# Substitutions in an antibody against a Bacillales 3'-5' exonuclease

The antibody covers a surface made mostly of loops on its target, a 3'-5' exonuclease from Bacillales, or possibly one domain of it. The surface takes in the N-terminal segment and two cysteine-bearing loops, with several acidic side chains among them.

Target sequence: MELYNGKVVCPRCDGNGLIGKHKVEDLKIIIYICDECDASWLDEDVSLDRFQDLTTFLETRGIKYKDAQIVDLGYGWFKT

Starting heavy (VH) and light (VL) variable domains: VH: QVQLVQSGAEVKKPGASVKVSCKASGYTDDRLIINWVRQAPGQGLEWMGLIRGDVGMINYAQKLQGRVTMTTDTSTSTAYMELRSLRSDDTAVYYCARFDRRTMTYYWGQGTLVTVSS VL: DIQMTQSPSSLSASVGDRVTITCKASQNISIQLGWYQQKPGKAPKRLIYSASTLLSGVPSRFSGSGSGTEFTLTISNLQPEDFATYYCQQYYRLPKTFGQGTKLEIK

This is the structural model for those sequences.
């Protein structure tokens, strides 16, 4: 896991993206989403073998991407 | 489609500075994330650094730390790379590149030749 | 910084040949490696990401493999348009680093 000034760098998109913590209001769950490529994780273990595409994640749970109520909780979620 | 247009070729003397611009067009979000890569004549590619203008994230190659400054101007969708204290081995074509998440590849600028000679 | 070493530095081959280019990382980079093709006077073109995943539009005669510290690019049934210089690049850790390149020339 690579950090930039306490923010988590996305492993999928060549170091271009940062992973933000989010809440999906409809599901009342926490999801970690890359702001560049939309790779998504259900926990703080943001390894390449554990991500899902955000749209696929939502649709599998009955939520169309366009209808999702997703709250941005920021980039400072990772604590040592 | 995103298009990156760089400033024109420059000839500099050792000890001078150069500032190369990279203007993005066709860009539909406000995240200006630009990688800089250079290539000396007949040589390989060298990654110089990355800047994200939206959050002030900047990462430089260790070799260039202290001599390079990367900046952005979001009002004009333009990224800049300034290299100071130039020496002859800085002669290279300088490229800017923008990652495209849809295709997992890069849009590249046309390259800017910087020649450093006495 | 993570150093990337390619071999060979150059090679000659004929149309129809199979060639293999190797890239070795100075430390474990998982599968976070890309392969690029560059023709004279042009910007590089990405062929492969995540060690083995071909980009859309890249011919299936290109393949990549490896994980950890050793990676290969294989080109089967070489075509005239494949004669170019090839680079690996790690993006496991910033700063990103390229290999020194492998020039593939027509025999």
């Amino acid at each position: 896991m690579e950090l930039y000034n306490g923010k988590v760098v996305c492993p999928r998109c060549d170091g271009n993206g940062l992973i933000g913590k989010h809440k999906v209001e409809d599901l009342k769950i926490i999801i970690y989403i890359c702001d560049e490529c939309d790779a998504s994780w259900l926990d703080e273990d943001v390894s390449l073998d554990r991500f899902q595409d955000l749209t696929t994640f939502l649709e599998t749970r009955g939520i169309k991407y366009k209808d999702a109520q997703i709250v941005d909780l920021g980039y400072g979620w990772f604590k040592t | 489609q995103v298009q990156l247009v760089q400033s024109g070729a420059e000839v500099k003397k050792p000890g001078a500075s150069v500032k190369v611009s990279c203007k993005a067009s066709g860009y539909t979000d406000d995240r200006l994330i630009i990688n800089w890569v250079r290539q000396a004549p007949g040589q390989g590619l060298e990654w110089m650094g990355l800047i994200r203008g939206d959050v002030g994230m900047i990462n430089y190659a260790q070799k260039l730390q202290g001599r390079v400054t990367m900046t952005t101007d979001t009002s004009t969708s333009t990224a800049y790379m300034e290299l100071r204290s130039l020496r002859s081995d800085d002669t290279a074509v300088y490229y800017c590149a923008r990652f495209d998440r849809r295709t997992m590849t890069y849009y590249w600028g046309q390259g800017t030749l910087v020649t450093v000679s006495s | 910084d993570i150093q990337m070493t390619q071999s060979p530095s150059s090679l000659s081959a004929s149309v129809g040949d199979r060639v293999t280019i190797t890239c070795k990382a100075s430390q474990n980079i998982s599968i976070q490696l890309g392969w690029y093709q560059q023709k004279p006077g042009k910007a590089p073109k990405r062929l492969i990401y995540s060690a083995s995943t071909l980009l859309s539009g890249v011919p299936s005669r290109f393949s990549g493999s490896g994980s950890g510290t050793e990676f290969t690019l294989t080109i089967s049934n070489l075509q005239p348009e494949d004669f170019a210089t090839y680079y690996c690049q790690q993006y496991y850790r910033l700063p990103k680093t390229f290999g020194q390149g492998t020039k593939l020339e027509i025999k």

All structures and changes in binding here are computed, not measured. Antibody residues are labelled heavy or light and numbered sequentially along each chain, without a standard antibody scheme. Each candidate is compared with the parent sequence, meaning the best design so far.

## 1. Heavy Ile33His/Met57Phe/Arg101Leu/Met104Gln

With these four substitutions, predicted binding weakens. In the parent, heavy Ile33 rests against target Asn16, heavy Met57 against Tyr4 and Leu18, and heavy Met104 against Arg12. Heavy Arg101 donates a hydrogen bond to the backbone of target Glu36, which leucine's side chain cannot do. The candidate has no reliable modelled position on the target, and no one substitution can be blamed.

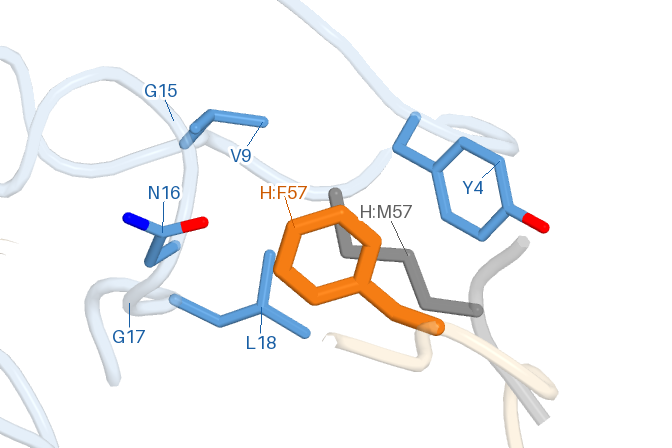
Heavy Met57Phe near target Tyr4 and Leu18, with the old side chain gray, the new one orange and target residues blue. Only one of the repeated predictions is pictured each time, with dashes for its possible hydrogen bonds; the text goes by what most predictions agree on, which may be fewer bonds.

## 2. Heavy Phe99His

What Phe99His does is reduce predicted binding. The phenylalanine, in CDR-H3, lies against target Cys13, Asp14 and Asn16. Histidine leaves the complex uncertain, perhaps because a smaller, more polar ring fills this space less well.

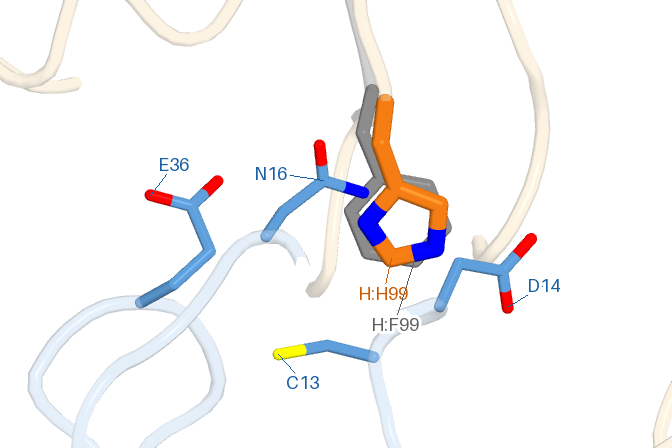
Heavy Phe99His, overlaid on the parent's pose, with target Cys13, Asp14, Asn16 and Glu36.

## 3. Heavy Ile33Leu/Tyr106Phe and light Tyr91Arg/Tyr92Asn

Built from the parent, this variant is predicted to be the weaker binder. Heavy Tyr106Phe removes a hydroxyl that bonds to target Asp14. The other substitutions alter heavy Ile33 against target Asn16, light Tyr91 against Asp14, and light Tyr92, which only grazes Glu2. No dependable arrangement emerges, and the lost hydroxyl is just one possible cause.

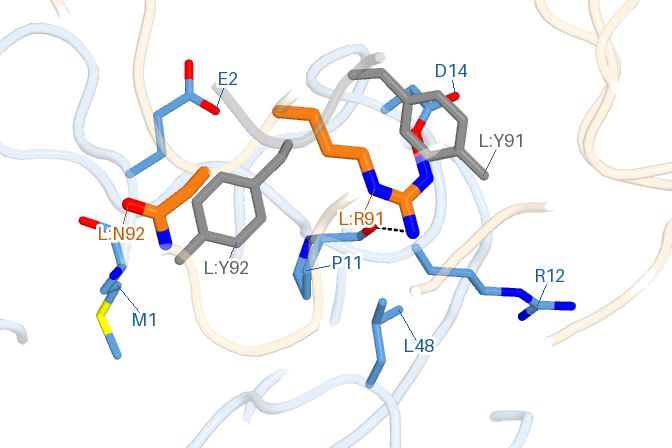
Light Tyr91Arg/Tyr92Asn with target residues including Glu2, Pro11 and Asp14.

## 4. Heavy Met57Leu

In the model, Met57Leu appears to impair binding. The methionine, in CDR-H2, spans target Tyr4 and Leu18. Leucine is also hydrophobic, yet the candidate cannot be placed with confidence. Methionine's flexible, unbranched chain may fit where a branched one does not.

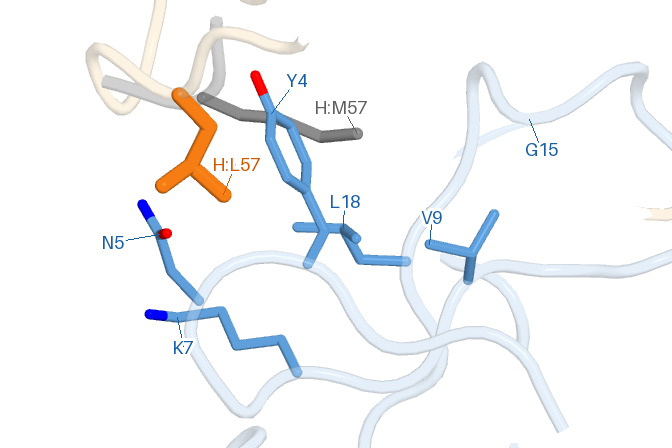
Heavy Met57Leu with target residues including Tyr4, Val9 and Leu18.

## 5. Heavy Asn35Arg

Against the parent, Asn35Arg is predicted to bind more weakly. The asparagine forms a hydrogen bond with target Asn16, and with arginine the binding geometry becomes unclear. A long, charged side chain is probably a poor substitute for a short amide here.

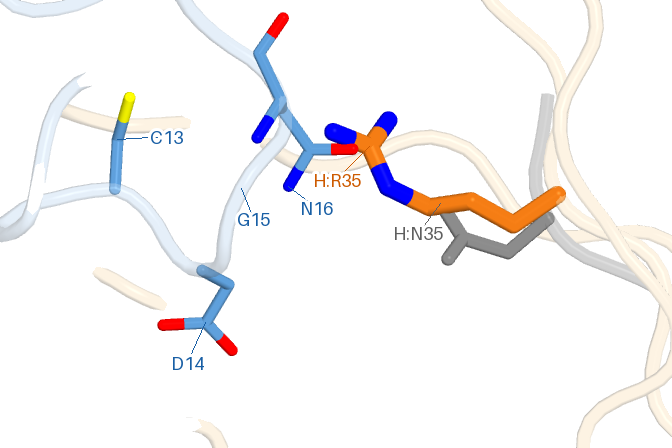
Heavy Asn35Arg, overlaid on the parent's pose, with target Cys13, Asp14, Gly15 and Asn16.

## 6. Heavy Leu50Asn

Should Leu50Asn be made, recognition of the target is expected to deteriorate. The leucine presses against target Asn16, and its replacement yields no trustworthy complex. Although Asn16 is polar, it seems to benefit from a nonpolar neighbor at this position.

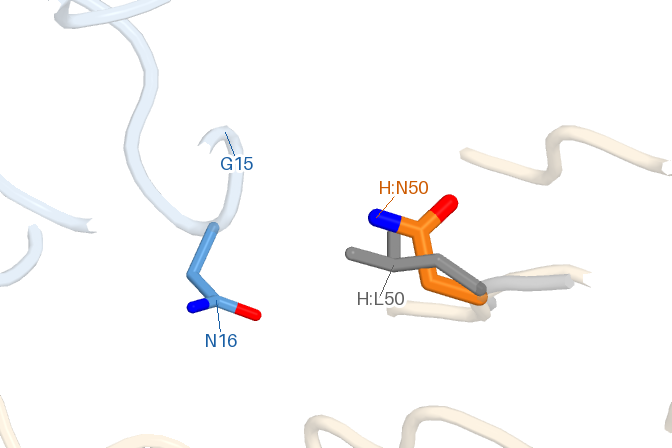
Heavy Leu50Asn, overlaid on the parent's pose, with target Gly15 and Asn16.

## 7. Light Tyr91Ser

With Tyr91Ser, predicted binding improves. The tyrosine, in CDR-L3, merely leans on target Asp14, whereas serine keeps contact and adds a hydrogen bond. The shorter side chain probably puts its hydroxyl where the aspartate can use it.

Elsewhere, heavy Arg31 gains a salt bridge to target Glu36. Heavy Phe99 and Tyr106 lose their packing against target Asp14, and heavy Arg101 loses contact with Cys37. This candidate becomes the parent.

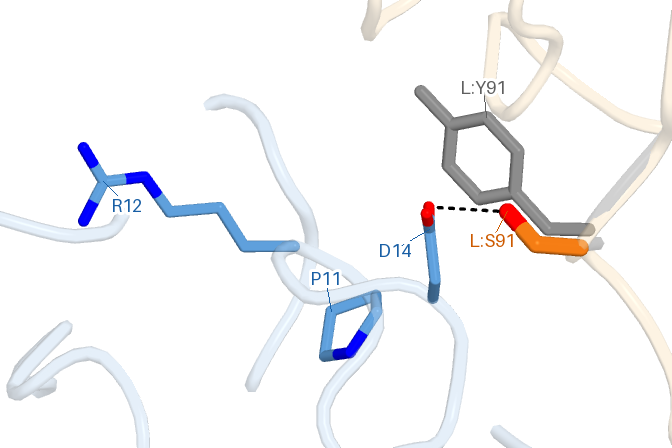
Light Tyr91Ser with target Pro11, Arg12 and Asp14.

## 8. Heavy Phe99Trp/Met104Phe and light Ile31Ser/Pro95Arg

What this combination does is boost predicted binding by a large margin. Heavy Trp99 keeps the contacts with target Cys13 and Asn16 and forms a hydrogen bond to Glu36, which phenylalanine could only touch. Heavy Phe104 still meets target Arg12 and also reaches Cys13 and Cys37. Light Ser31 largely withdraws from target Leu48, while light position 95 has no lasting target contact before or after.

Heavy Arg31 gains a salt bridge to target Asp35, and heavy Asp54 no longer sits close to that like charge. Heavy Ile33 and Asn59 pick up contacts with target Glu36 and Tyr4, respectively. In exchange, heavy Arg98 loses its salt bridge to Glu36, and heavy Arg101 its bond to that residue's backbone.

The new aromatic rings are a plausible explanation, but no substitution is tested alone. All four are carried forward.

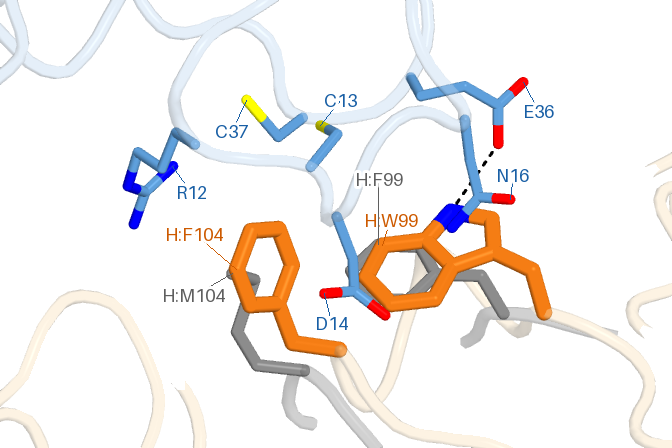
Heavy Phe99Trp/Met104Phe with target Arg12, Cys13, Asp14, Asn16, Glu36 and Cys37.

## 9. Heavy Arg101Tyr

Built from the new parent, the Arg101Tyr variant is the weaker binder by prediction. The arginine now bonds to the backbone of target Asp35 and lies along Glu36, and tyrosine keeps only the latter contact. Heavy Met57 newly touches target Asn16, as light Tyr49 does Arg12. These gains apparently cannot offset losing a hydrogen bond and a positive charge beside an acidic loop.

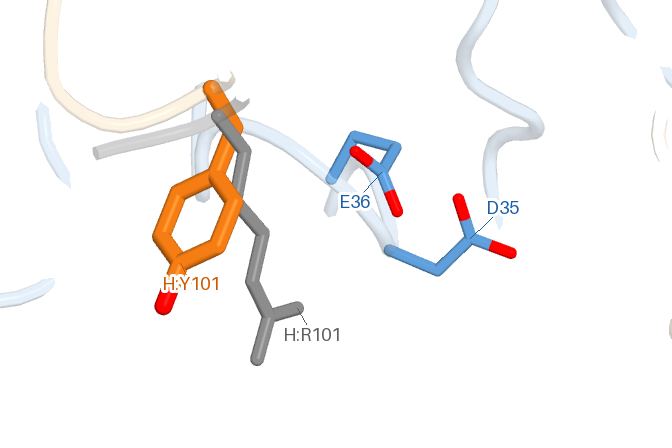
Heavy Arg101Tyr with target Asp35 and Glu36.

## 10. Heavy Arg52Tyr

Arg52Tyr appears to impair modelled binding severely. This CDR-H2 arginine bonds to the backbone of target Asn16, rests on Leu18 and forms a salt bridge with Asp35. With tyrosine, the antibody has no well-defined placement. A neutral ring probably cannot link the two target loops as the long, charged side chain does.

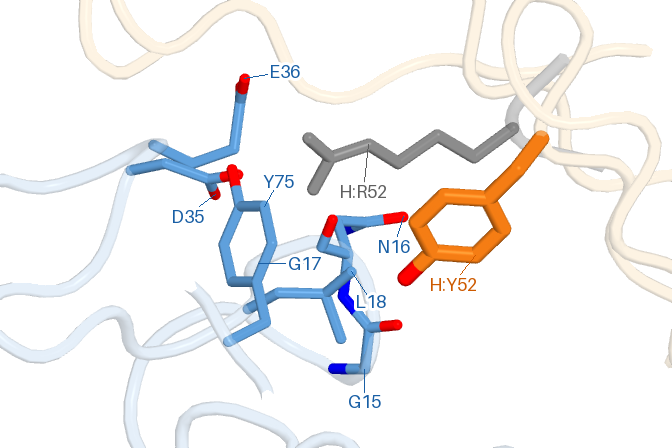
Heavy Arg52Tyr, overlaid on the parent's pose, with target residues including Asn16, Leu18 and Asp35.

## 11. Heavy Arg31Lys

Against the parent, Arg31Lys is predicted to be about equivalent. Lysine preserves the hydrogen bond to the backbone of target Asp35 and the salt bridge to Glu36, but gives up the packing and salt bridge with Asp35. Either positive side chain seems adequate. The parent keeps arginine.

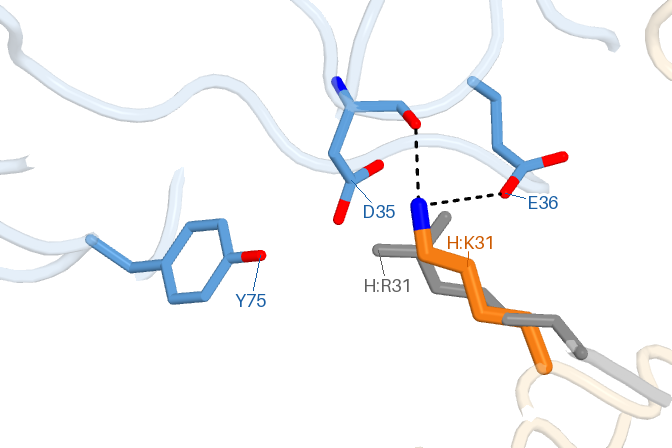
Heavy Arg31Lys with target Asp35, Glu36 and Tyr75.

## 12. Heavy Asp100Gln

Should Asp100Gln be made, recognition of the target is expected to improve. Neither side chain makes a persistent target contact, but the neighbors in CDR-H3 change. Heavy Arg101 and Arg102 both gain salt bridges to target Asp38, and Arg102 forms a backbone-to-backbone hydrogen bond with Glu36. Heavy Tyr106 loses packing against target Asp14, and light Leu94 loses its backbone bond to Glu2.

The effect looks indirect: removing a negative charge may free the arginines to engage the acidic patch. This candidate becomes the parent.

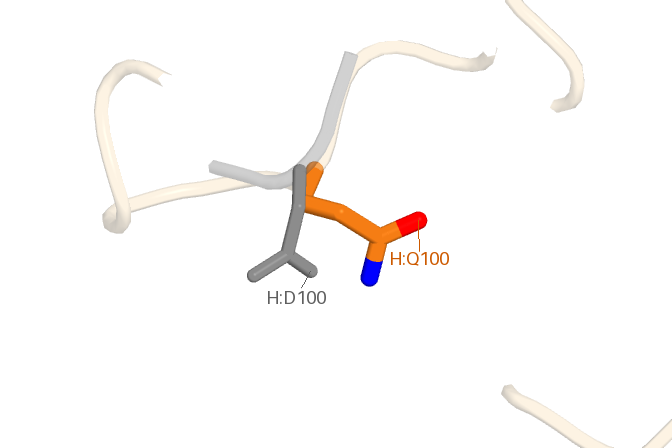
Heavy Asp100Gln, with no target residue near enough to be drawn.

## 13. Heavy Arg52Phe/Arg101Glu/Tyr106Leu and light Tyr49Asp

With these substitutions, predicted binding weakens sharply. Both heavy arginines had salt bridges, Arg52 to target Asp35 and Arg101 to Asp38, and glutamate brings a like charge to that region. Heavy Tyr106 had hydrogen bonds to target Asp14 and Asn16, while light Tyr49 lay against Arg12. The resulting complex is too uncertain to read. Losing heavy Arg52 might be enough, given candidate 10, but the effects cannot be separated.

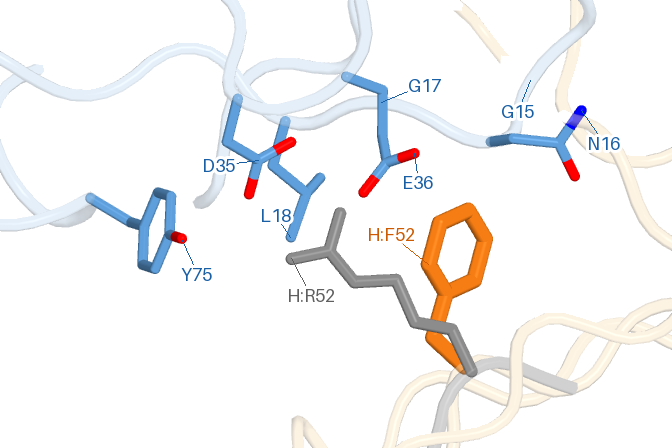
Heavy Arg52Phe, overlaid on the parent's pose, with target residues including Asn16, Leu18 and Asp35.

## 14. Heavy Arg31Leu/Arg52Leu/Arg102Phe/Tyr106Ile

What this set does is greatly reduce predicted binding. It removes three arginines that pair with target Asp35, Glu36 and Asp38, one of which, heavy Arg102, also bonds to target Tyr65. The heavy Tyr106 hydroxyl goes too. No convincing complex remains, plausibly because hydrophobic side chains leave the acidic surface without partners.

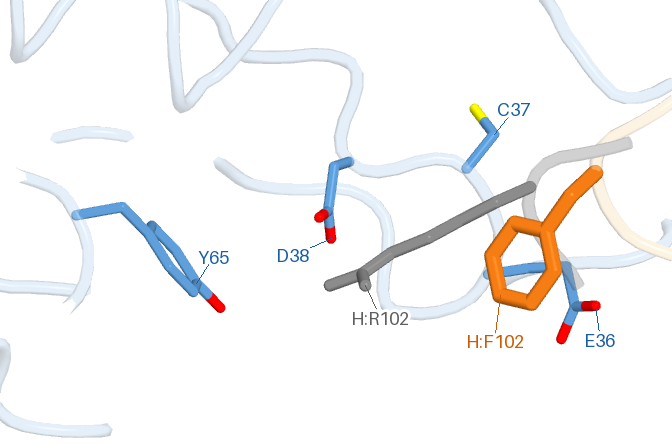
Heavy Arg102Phe with target Glu36, Cys37, Asp38 and Tyr65.

## 15. Light Ser31Leu

Built from the parent, the Ser31Leu variant is predicted to be neither clearly stronger nor weaker. Serine and leucine both just brush target Leu48, suggesting that this CDR-L1 position contributes little. Serine stays.

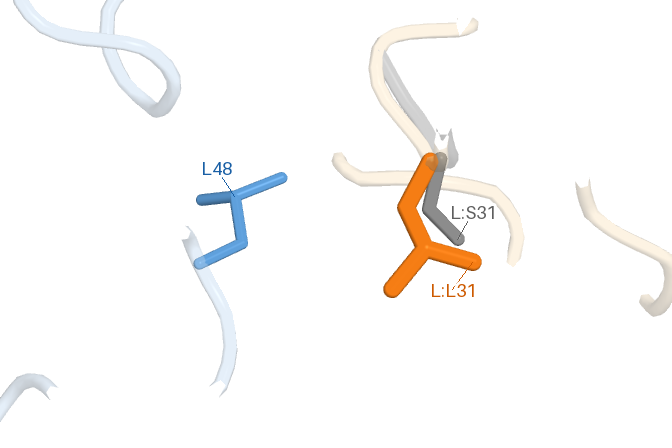
Light Ser31Leu with target Leu48.

## 16. Heavy Trp99Arg

In the model, Trp99Arg appears to impair binding greatly. Tryptophan touches target Cys13, Asp14, Asn16 and Glu36, with a hydrogen bond to the last. Arginine keeps contact with Cys13, bonds to its backbone and forms a salt bridge with Asp14, but abandons Asn16 and Glu36.

Light Leu94 regains its bond to target Glu2, while heavy Val55 and Met57 lose Leu18 and light Arg46 loses packing against Asp14. As with histidine, the likely lesson is that this position needs a broad, mostly nonpolar ring, for which a new salt bridge is no replacement.

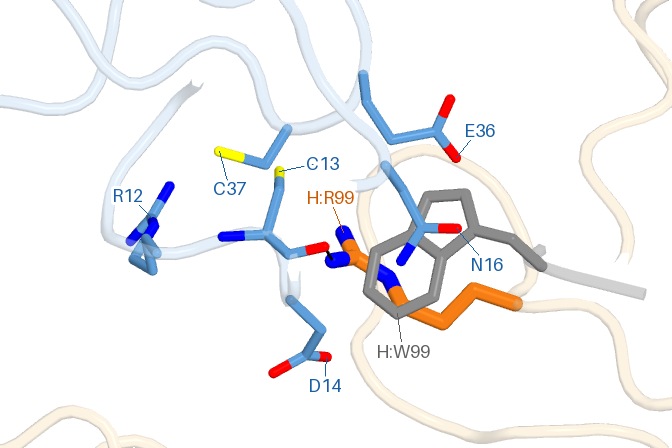
Heavy Trp99Arg with target Arg12, Cys13, Asp14, Asn16, Glu36 and Cys37.

## The best design

Candidate 12 is the best overall, carrying heavy Phe99Trp/Asp100Gln/Met104Phe and light Ile31Ser/Tyr91Ser/Pro95Arg. It is predicted to bind far better than the starting antibody, and its interface is modelled with confidence.

Final sequences: VH: QVQLVQSGAEVKKPGASVKVSCKASGYTDDRLIINWVRQAPGQGLEWMGLIRGDVGMINYAQKLQGRVTMTTDTSTSTAYMELRSLRSDDTAVYYCARWQRRTFTYYWGQGTLVTVSS VL: DIQMTQSPSSLSASVGDRVTITCKASQNISSQLGWYQQKPGKAPKRLIYSASTLLSGVPSRFSGSGSGTEFTLTISNLQPEDFATYYCQQSYRLRKTFGQGTKLEIK

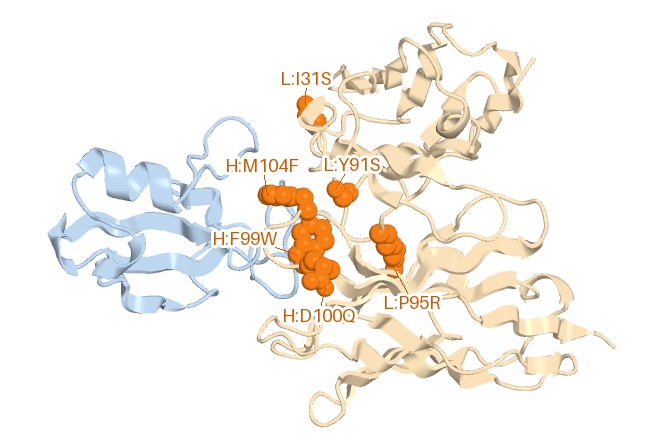
The final complex, with the target pale blue, the antibody pale orange and side chains that differ from the start as orange spheres.

## What this target wants from a binder

Opposite target Asp35, Glu36 and Asp38, the predictions favor positive charge: arginine at heavy 52, 101 and 102, and arginine or lysine at heavy 31. They also prefer neutral glutamine to aspartate at heavy 100. The evidence for Arg102 rests on its contacts and a combined substitution.

Around target Asp14, the favored design supplies hydrogen bonds from light Ser91, light Tyr36 and heavy Tyr106, plus salt bridges from light Arg46 and Lys96. Target Asn16 suits a short amide at heavy 35 and a nonpolar leucine at heavy 50.

Against the cysteine-bearing loops, the predictions favor a large aromatic at heavy 99, where the best design has tryptophan, introduced together with phenylalanine at heavy 104. Over target Tyr4 and Leu18, they favor methionine at heavy 57.

The predictions argue against replacing heavy Arg52 or Arg101 with neutral or acidic residues, putting histidine or arginine at heavy 99, and assuming that an acidic target welcomes arginine at every position.